Mutations in an antibody Fv directed at a cotton pentacotripeptide-repeat region

The target is the pentacotripeptide-repeat region of a PRORP domain-containing protein from Gossypium. The site is a largely helical surface that takes in the C-terminal end of the sequence shown.

Target sequence: MLLEAYANSGSIKEAMGVFRQMQAAGCVPNAATYSILLNLYGRNGRYDDVSELFLQMKASNTEPDAATYNILIQVFGKRWVF

Starting Fv: VH: QVQLQESGPGLVAPSQSLSITCTVSGFKLEFAAINWVRQPPGKGLEWLGMIMFGDRTSYNSALKSRLSISKDNSKSQVFLKMNSLHTDDTARYYCARGEKGALHYWGQGTTLTVSS VL: DIVLTQSPASLSASVGETVTITCRASGNIKGILAWYQQKQGKSPQLLVYYASKLADGVPSRFSGSGSGTQYSLKINSLQPDDFGSYYCQHADLDAVTFGGGTKLEIK

Computed backbone of the complex, before any changes:
């Protein structure tokens, strides 16, 4: 909820702060949590951060789902053209 | 340090198939848009197709029935295959990395001659 | 499907002159237009992307301009090294299109 609010406002620093607090509290982020952050980075043209976060998602045993891949297909299509 | 290098057979007979490999380094192929472009001797540049994240491909509509582009991210390799070769397919073949609507990095190209 | 028409197909100019090469698109391409230089026997090299942004290492005597369907590459103070072919290019999510090229010969 708070993470989505920061992401919807485009507040990258605050959204990542919430994400790190979740991890520090022992919460295991799910695919939906990663997709929110991937989309936030993608909308803001932060393509290296998108790549890095996706690799972290796979390394943390959080399996990317179809929604995750659809976000990335659109993000990297945008990177190609824009 | 971004590099792309094409390798192919050089000479092929008509009606046979072409296979060219683009080997890349200095970036992660998984996230990149790789394009194939050819140039017949003395002529202009012709886009053939591309492959990007998620193995999404697009092809030149005039050549689509004869083309296939695939990749192996773990080997940093992209593959161009073209069937039913004609002498008109004689050209230099390039792979290039796309970004911001343009092809920012090019390989040196490899020459294909289609002749008996 | 976007078609790019370059003009002129060839031109000759003297060292020190200023030349302009044009590229016309069959529809609005919203500034997504690149220019390449290709010297004999070499790979193409990017000069300009997004119609007007100079690629890294490209001398400032090259400049791109245009919007909508009309685009130009201007080369000020021609140098002997500028001899070669020039291509415009557009891309969208599904296709890449090149112009027919312009051969620049130095008198």
């Amino acid at each position: 909820m708070l993470l989505e609010a920061y992401a919807n406002s485009g507040s990258i620093k605050e959204a990542m702060g919430v994400f790190r607090q979740m991890q520090a509290a022992g919460c295991v982020p799910n695919a939906a949590t990663y997709s929110i952050l991937l989309n936030l980075y993608g909308r803001n043209g932060r393509y290296d951060d998108v790549s890095e976060l996706f690799l972290q998602m796979k390394a943390s045993n959080t399996e990317p789902d179809a929604a995750t891949y659809n976000i990335l297909i659109q993000v990297f299509g945008k990177r190609w053209v824009f | 340090q971004v590099q792309l290098q094409e390798s192919g057979p050089g000479l092929v007979a008509p009606s046979q198939s072409l296979s060219i490999t683009c080997t890349v380094s200095g970036f992660k192929l998984e996230f990149a848009a790789i394009n194939w472009v050819r140039q017949p001797p003395g002529k202009g540049l012709e886009w053939l197709g591309m492959i990007m994240f998620g193995d999404r491909t697009s092809y030149n509509s005039a050549l689509k029935s004869r083309l296939s582009i695939s990749k192996d991210n773990s080997k940093s390799q992209v593959f161009l295959k073209m069937n039913s070769l004609h002498t008109d397919d004689t050209a230099r073949y390039y792979c290039a990395r796309g970004e911001k609507g343009a092809l920012h990095y090019w390989g040196q190209g490899t020459t294909l001659t289609v002749s008996s | 499907d976007i078609v790019l028409t370059q003009s002129p197909a060839s031109l000759s100019a003297s060292v020190g002159e200023t030349v302009t090469i044009t590229c016309r698109a069959s529809g609005n391409i919203k500034g997504i237009l690149a220019w390449y230089q290709q010297k004999q026997g070499k790979s193409p090299q990017l000069l300009v992307y997004y119609a007007s942004k100079l690629a890294d290492g490209v001398p400032s005597r090259f400049s791109g301009s245009g919007s909508g369907t009309q685009y130009s590459l201007k080369i000020n103070s021609l140098q002997p090294d500028d001899f070669g072919s020039y291509y415009c290019q557009h891309a969208d999510l599904d296709a890449v299109t090149f112009g027919g090229g312009t051969k620049l010969e130095i008198k």

HC and LC mark the binder's heavy and light chains, each numbered sequentially rather than by an antibody scheme. All structures and binding outcomes here are computed, not measured.

At the start, HC F31 and HC F53 cover a hydrophobic patch around target F54 and F76, and HC E30 forms a salt bridge with target K58. Both chains surround target W80, while the CDR-H3 backbone hydrogen-bonds to target R79, W80 and V81. Each candidate is built on, and compared with, the current lead, initially this Fv.

1. Think of HC L103A with LC D92Q as a large downgrade to predicted binding. In the current lead, HC L103 rests against target W80 and LC D92 makes a backbone hydrogen bond to it. The candidate has no reliable bound structure. Shortening the leucine may leave the indole poorly enclosed, but the two mutations cannot be separated.

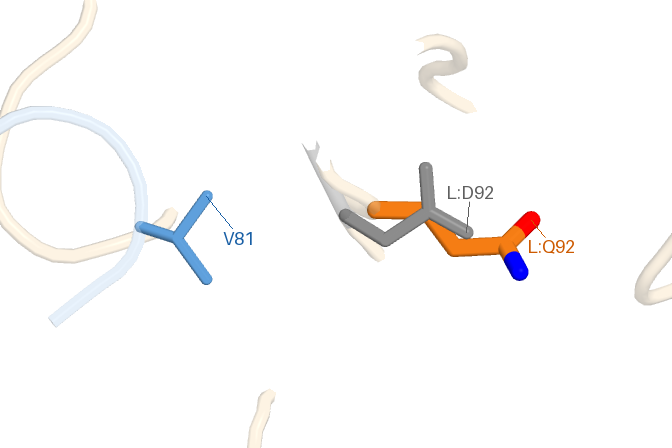
LC D92Q near target V81, with the candidate laid onto the earlier design's pose; in close-ups the old side chain is gray, the new one orange and target residues blue. Throughout, dashed lines are the polar contacts of just the one model drawn; only those that persist from model to model count as bonds in the text.

2. If the binder takes on HC G98V, its engagement with the target is expected to be severely impaired. This CDR-H3 glycine only grazes target W80, and with valine no binding mode is confidently modelled. A branched side chain may crowd the indole or distort the loop.

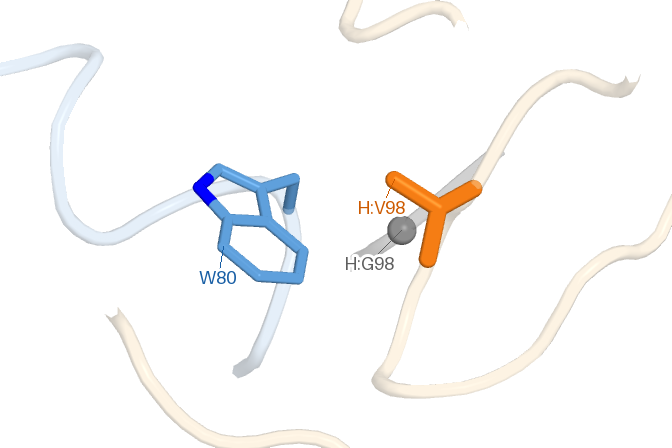
HC G98V beside target W80.

3. Within the binder, HC K28W with HC G101Y sharply decreases predicted affinity. HC K28 in CDR-H1 lies against target L55, and HC G101 in CDR-H3 pairs its backbone with target W80 and V81. The mutated complex is too uncertain to interpret. A ring could obstruct that close backbone approach, though the tryptophan may also contribute.

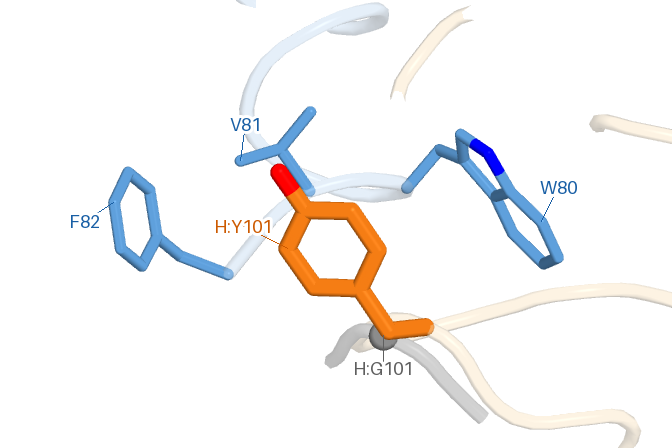
HC G101Y with target W80, V81 and F82.

4. Think of HC E30Y as a major setback for modelled binding. The CDR-H1 salt bridge to target K58 disappears. The tyrosine instead contacts target F54, which HC F53 no longer touches. The candidate apparently gives up a charge pair merely to replace one aromatic contact with another.

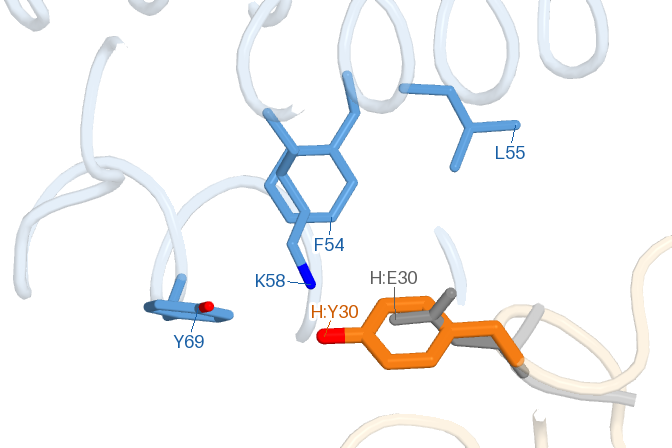
HC E30Y among target F54, L55, K58 and Y69.

5. With HC G54P and LC G31N, engagement is predicted to be enhanced, and this candidate becomes the current lead. Neither glycine has a steady target contact. The CDR-H2 proline now packs against target Y69 and I73, while the CDR-L1 asparagine still makes no persistent contact. Added nonpolar surface and a stiffer loop could explain the gain, although neither mutation is tested alone.

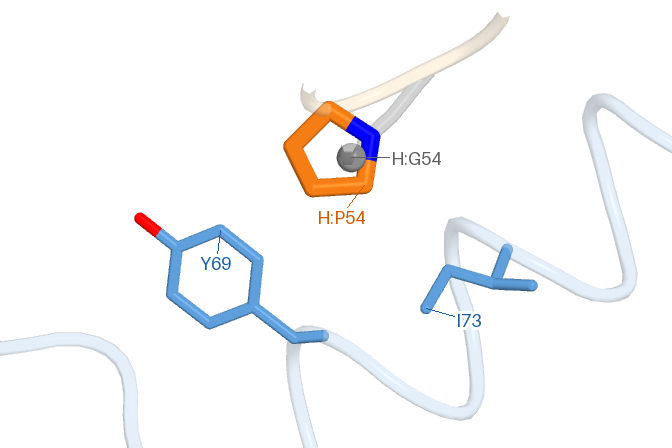
HC G54P with target Y69 and I73.

6. HC E30D with HC E99R greatly decreases computed affinity. The shorter aspartate loses the bridge to target K58. In CDR-H3, a glutamate that skims target R79 and W80 becomes a positive charge near R79. HC K28 and HC R56 also lose target L55 and I73, respectively. Insufficient reach and repulsion are both plausible causes, and the current lead stands.

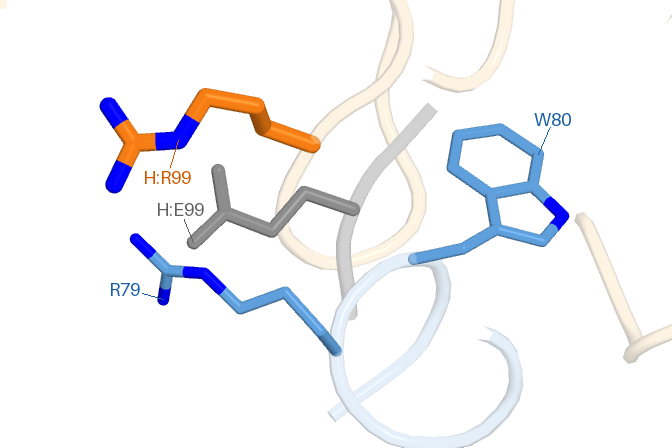
HC E99R near target R79 and W80.

7. Think of HC R97K with LC V96I as a downgrade to predicted binding. The lysine removes a like-charge approach to target R79, and the CDR-L3 isoleucine touches target W80 as valine does. However, HC K100 loses its backbone bond to target R79, and HC L103 comes away from target W80. Either conservative mutation may shift CDR-H3.

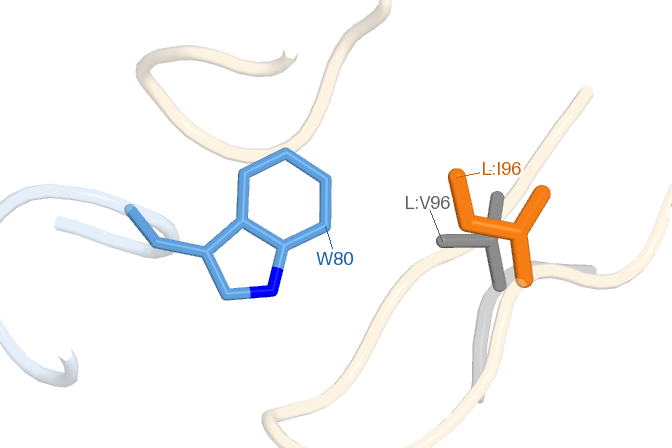
LC V96I beside target W80.

8. If the binder takes on HC N35K, its engagement will likely be badly impaired. The asparagine sits at the end of CDR-H1, in marginal contact with target W80. With lysine, the Fv cannot be placed on the target with confidence. A long, charged side chain is probably hard to accommodate beside the enclosed indole.

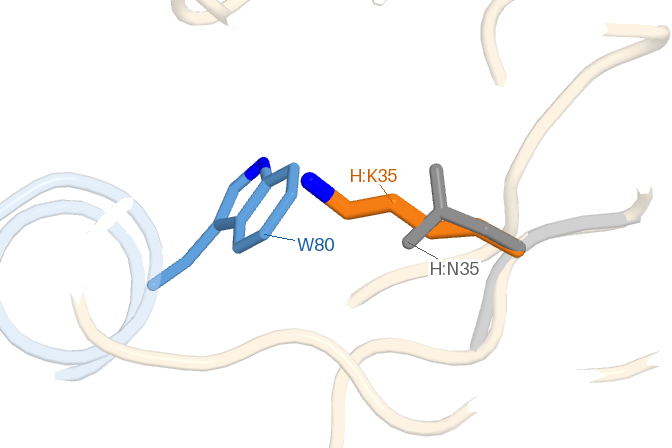
HC N35K and target W80, with the candidate laid onto the earlier design's pose.

9. Within the binder, HC A33S with HC G101F lowers predicted affinity steeply. HC A33 gives target W80 a small nonpolar contact, and HC G101 bonds to the backbone of target W80 and V81. No dependable complex emerges. As in candidate 3, a ring at HC 101 is suspect, but a hydroxyl next to the indole could also be costly.

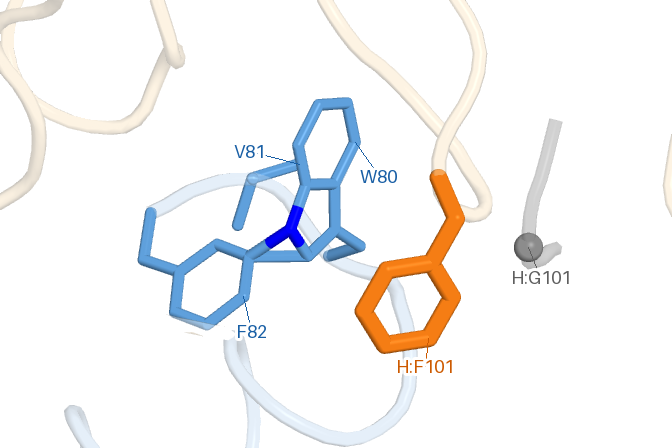
HC G101F with target W80, V81 and F82.

10. Think of HC A32Y as an upgrade to predicted binding; it is carried forward into the current lead. The CDR-H1 alanine has no steady contact, whereas tyrosine both lies against target R79 and hydrogen-bonds to it. HC R97 also ceases to sit near that arginine. Tyrosine plausibly suits this spot by offering a flat ring and a polar group without adding positive charge.

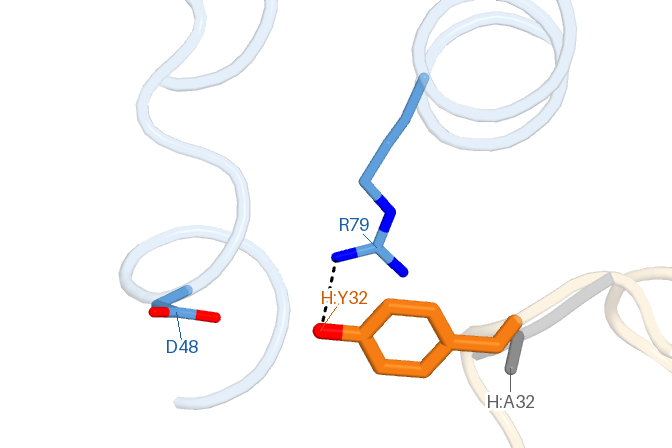
HC A32Y with target D48 and R79.

11. With HC F53W and LC A91V, engagement is expected to be strongly impaired. The CDR-H2 tryptophan retains the phenylalanine's partners, target F54, Y69, L72, I73 and F76. The CDR-L3 valine adds target V81 to the alanine's contact with target W80. Yet HC P54 loses target Y69 and I73, suggesting that extra bulk displaces it.

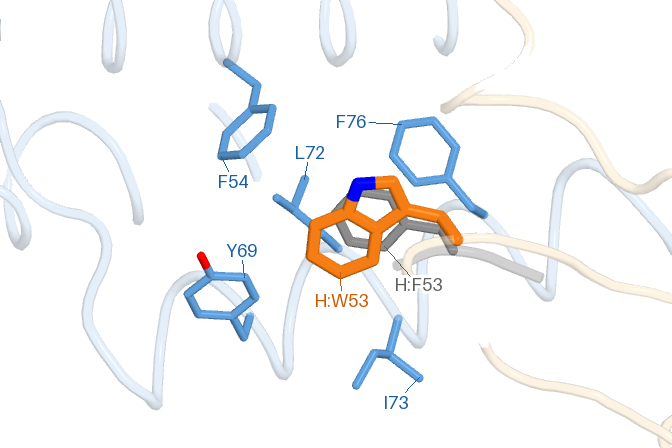
HC F53W among target F54, Y69, L72, I73 and F76.

12. HC F53S greatly decreases the binder's modelled affinity. Of the hydrophobic patch under the phenylalanine, serine reaches only target F76. HC P54 picks up target L72, and the LC gains hydrogen bonds to target W80 and V81, but HC K100 loses its bond to target R79. A small polar residue presumably leaves too much of the patch uncovered.

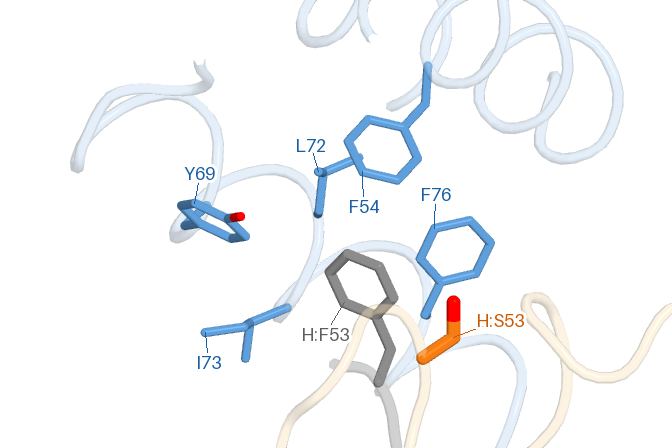
HC F53S among target F54, Y69, L72, I73 and F76.

13. Think of HC F53W alone as a large downgrade to computed binding. The indole again keeps the phenylalanine's partners, and HC P54 again loses target Y69 and I73. This mutation thus suffices for a large drop without the LC A91V of candidate 11. A bigger ring seems to reach the same residues at its neighbor's expense.

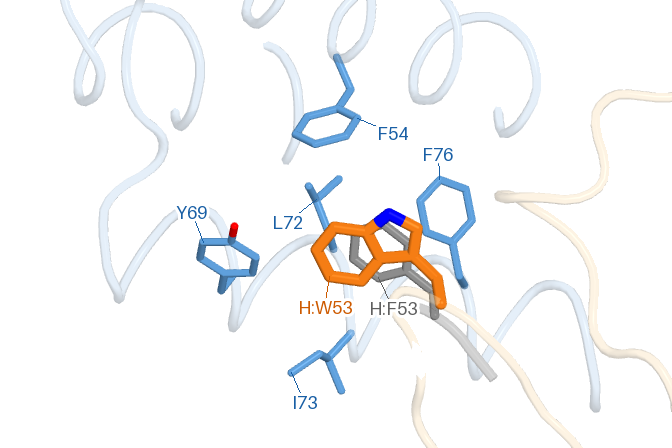
HC F53W, as a single mutation, with target F54, Y69, L72, I73 and F76.

14. If the binder takes on HC N35V and HC G101M, its engagement will likely be severely impaired. In the current lead, HC N35 packs against target W80 and HC G101 bonds to the backbone of target W80 and V81. The candidate's placement is unresolved. Even a flexible side chain may be too much at HC 101, though the valine could equally disturb the indole's surroundings.

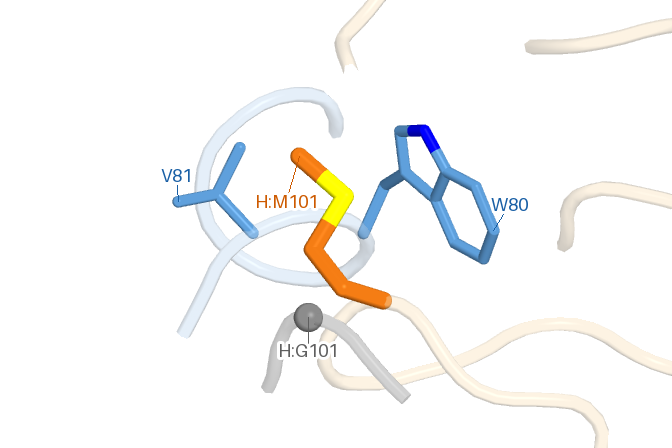
HC G101M with target W80 and V81.

15. Within the binder, HC Y32F with HC G101N sharply reduces predicted affinity. Phenylalanine stays against target R79 but loses the hydrogen bond. Asparagine keeps the backbone bond to target W80, yet only packs against target V81, and LC I32 loses target F82. New LC hydrogen bonds to target W80 and V81 apparently do not compensate. Each mutated position loses a bond, so either may be responsible.

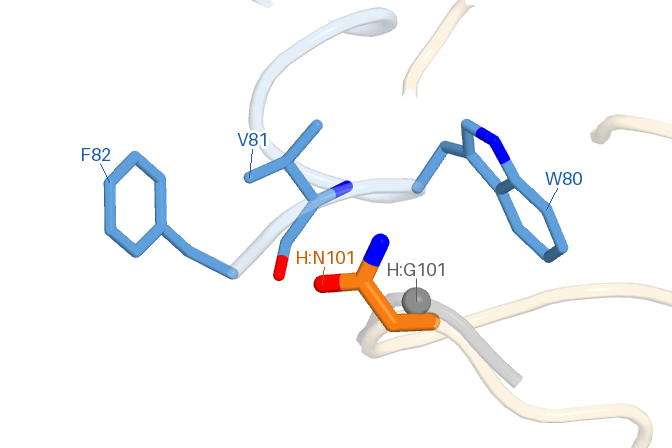
HC G101N with target W80, V81 and F82.

16. Think of HC F53Y with LC L93I as a heavy loss in predicted binding. Tyrosine keeps target L72, I73 and F76 but gives up F54 and Y69. In CDR-L3, leucine's packing on target G77 and V81 gives way to glancing contacts with target W80 and V81. HC P54 also loses target Y69, and HC R56 loses target I73. Both the added hydroxyl and the altered branching may spoil a close fit.

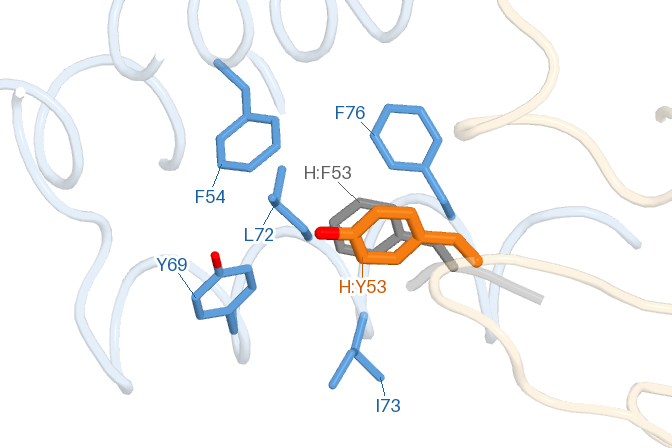
HC F53Y among target F54, Y69, L72, I73 and F76.

The best design overall is candidate 10, carrying HC A32Y, HC G54P and LC G31N. Its interface is confidently modelled, and its predicted binding is far better than that of the starting Fv.

Final Fv: VH: QVQLQESGPGLVAPSQSLSITCTVSGFKLEFYAINWVRQPPGKGLEWLGMIMFPDRTSYNSALKSRLSISKDNSKSQVFLKMNSLHTDDTARYYCARGEKGALHYWGQGTTLTVSS VL: DIVLTQSPASLSASVGETVTITCRASGNIKNILAWYQQKQGKSPQLLVYYASKLADGVPSRFSGSGSGTQYSLKINSLQPDDFGSYYCQHADLDAVTFGGGTKLEIK

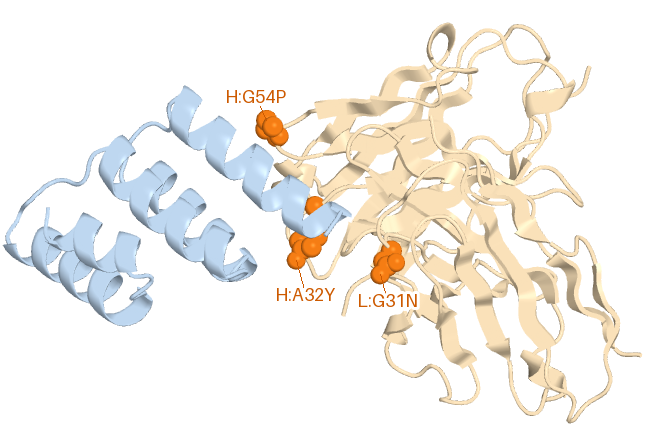
The final complex, with the target pale blue, the binder pale orange and side chains that differ from the start as orange spheres.

The predictions favor a close enclosure of target W80, formed by HC A33, N35, M50, M52 and L103 with LC A91 and V96. They favor glycine at HC 98, and at HC 101, where the backbone pairs with the target's, although every HC 101 replacement comes with a second mutation. LC I32, Y50 and L93 supply hydrophobic cover around target V81 and F82.

On the helical patch, the predictions favor phenylalanine at HC 53 over larger or smaller residues, flanked by HC F31 and a proline at HC 54. Among the charged sites, they favor glutamate at HC 30 to reach target K58 and tyrosine at HC 32 to engage target R79. They argue against bulk or charge crowding target W80, polar groups in the hydrophobic patch and, more tentatively, added positive charge near target R79. Both predicted gains arise in candidates that create contacts at previously unengaged positions while leaving the established contact residues unchanged.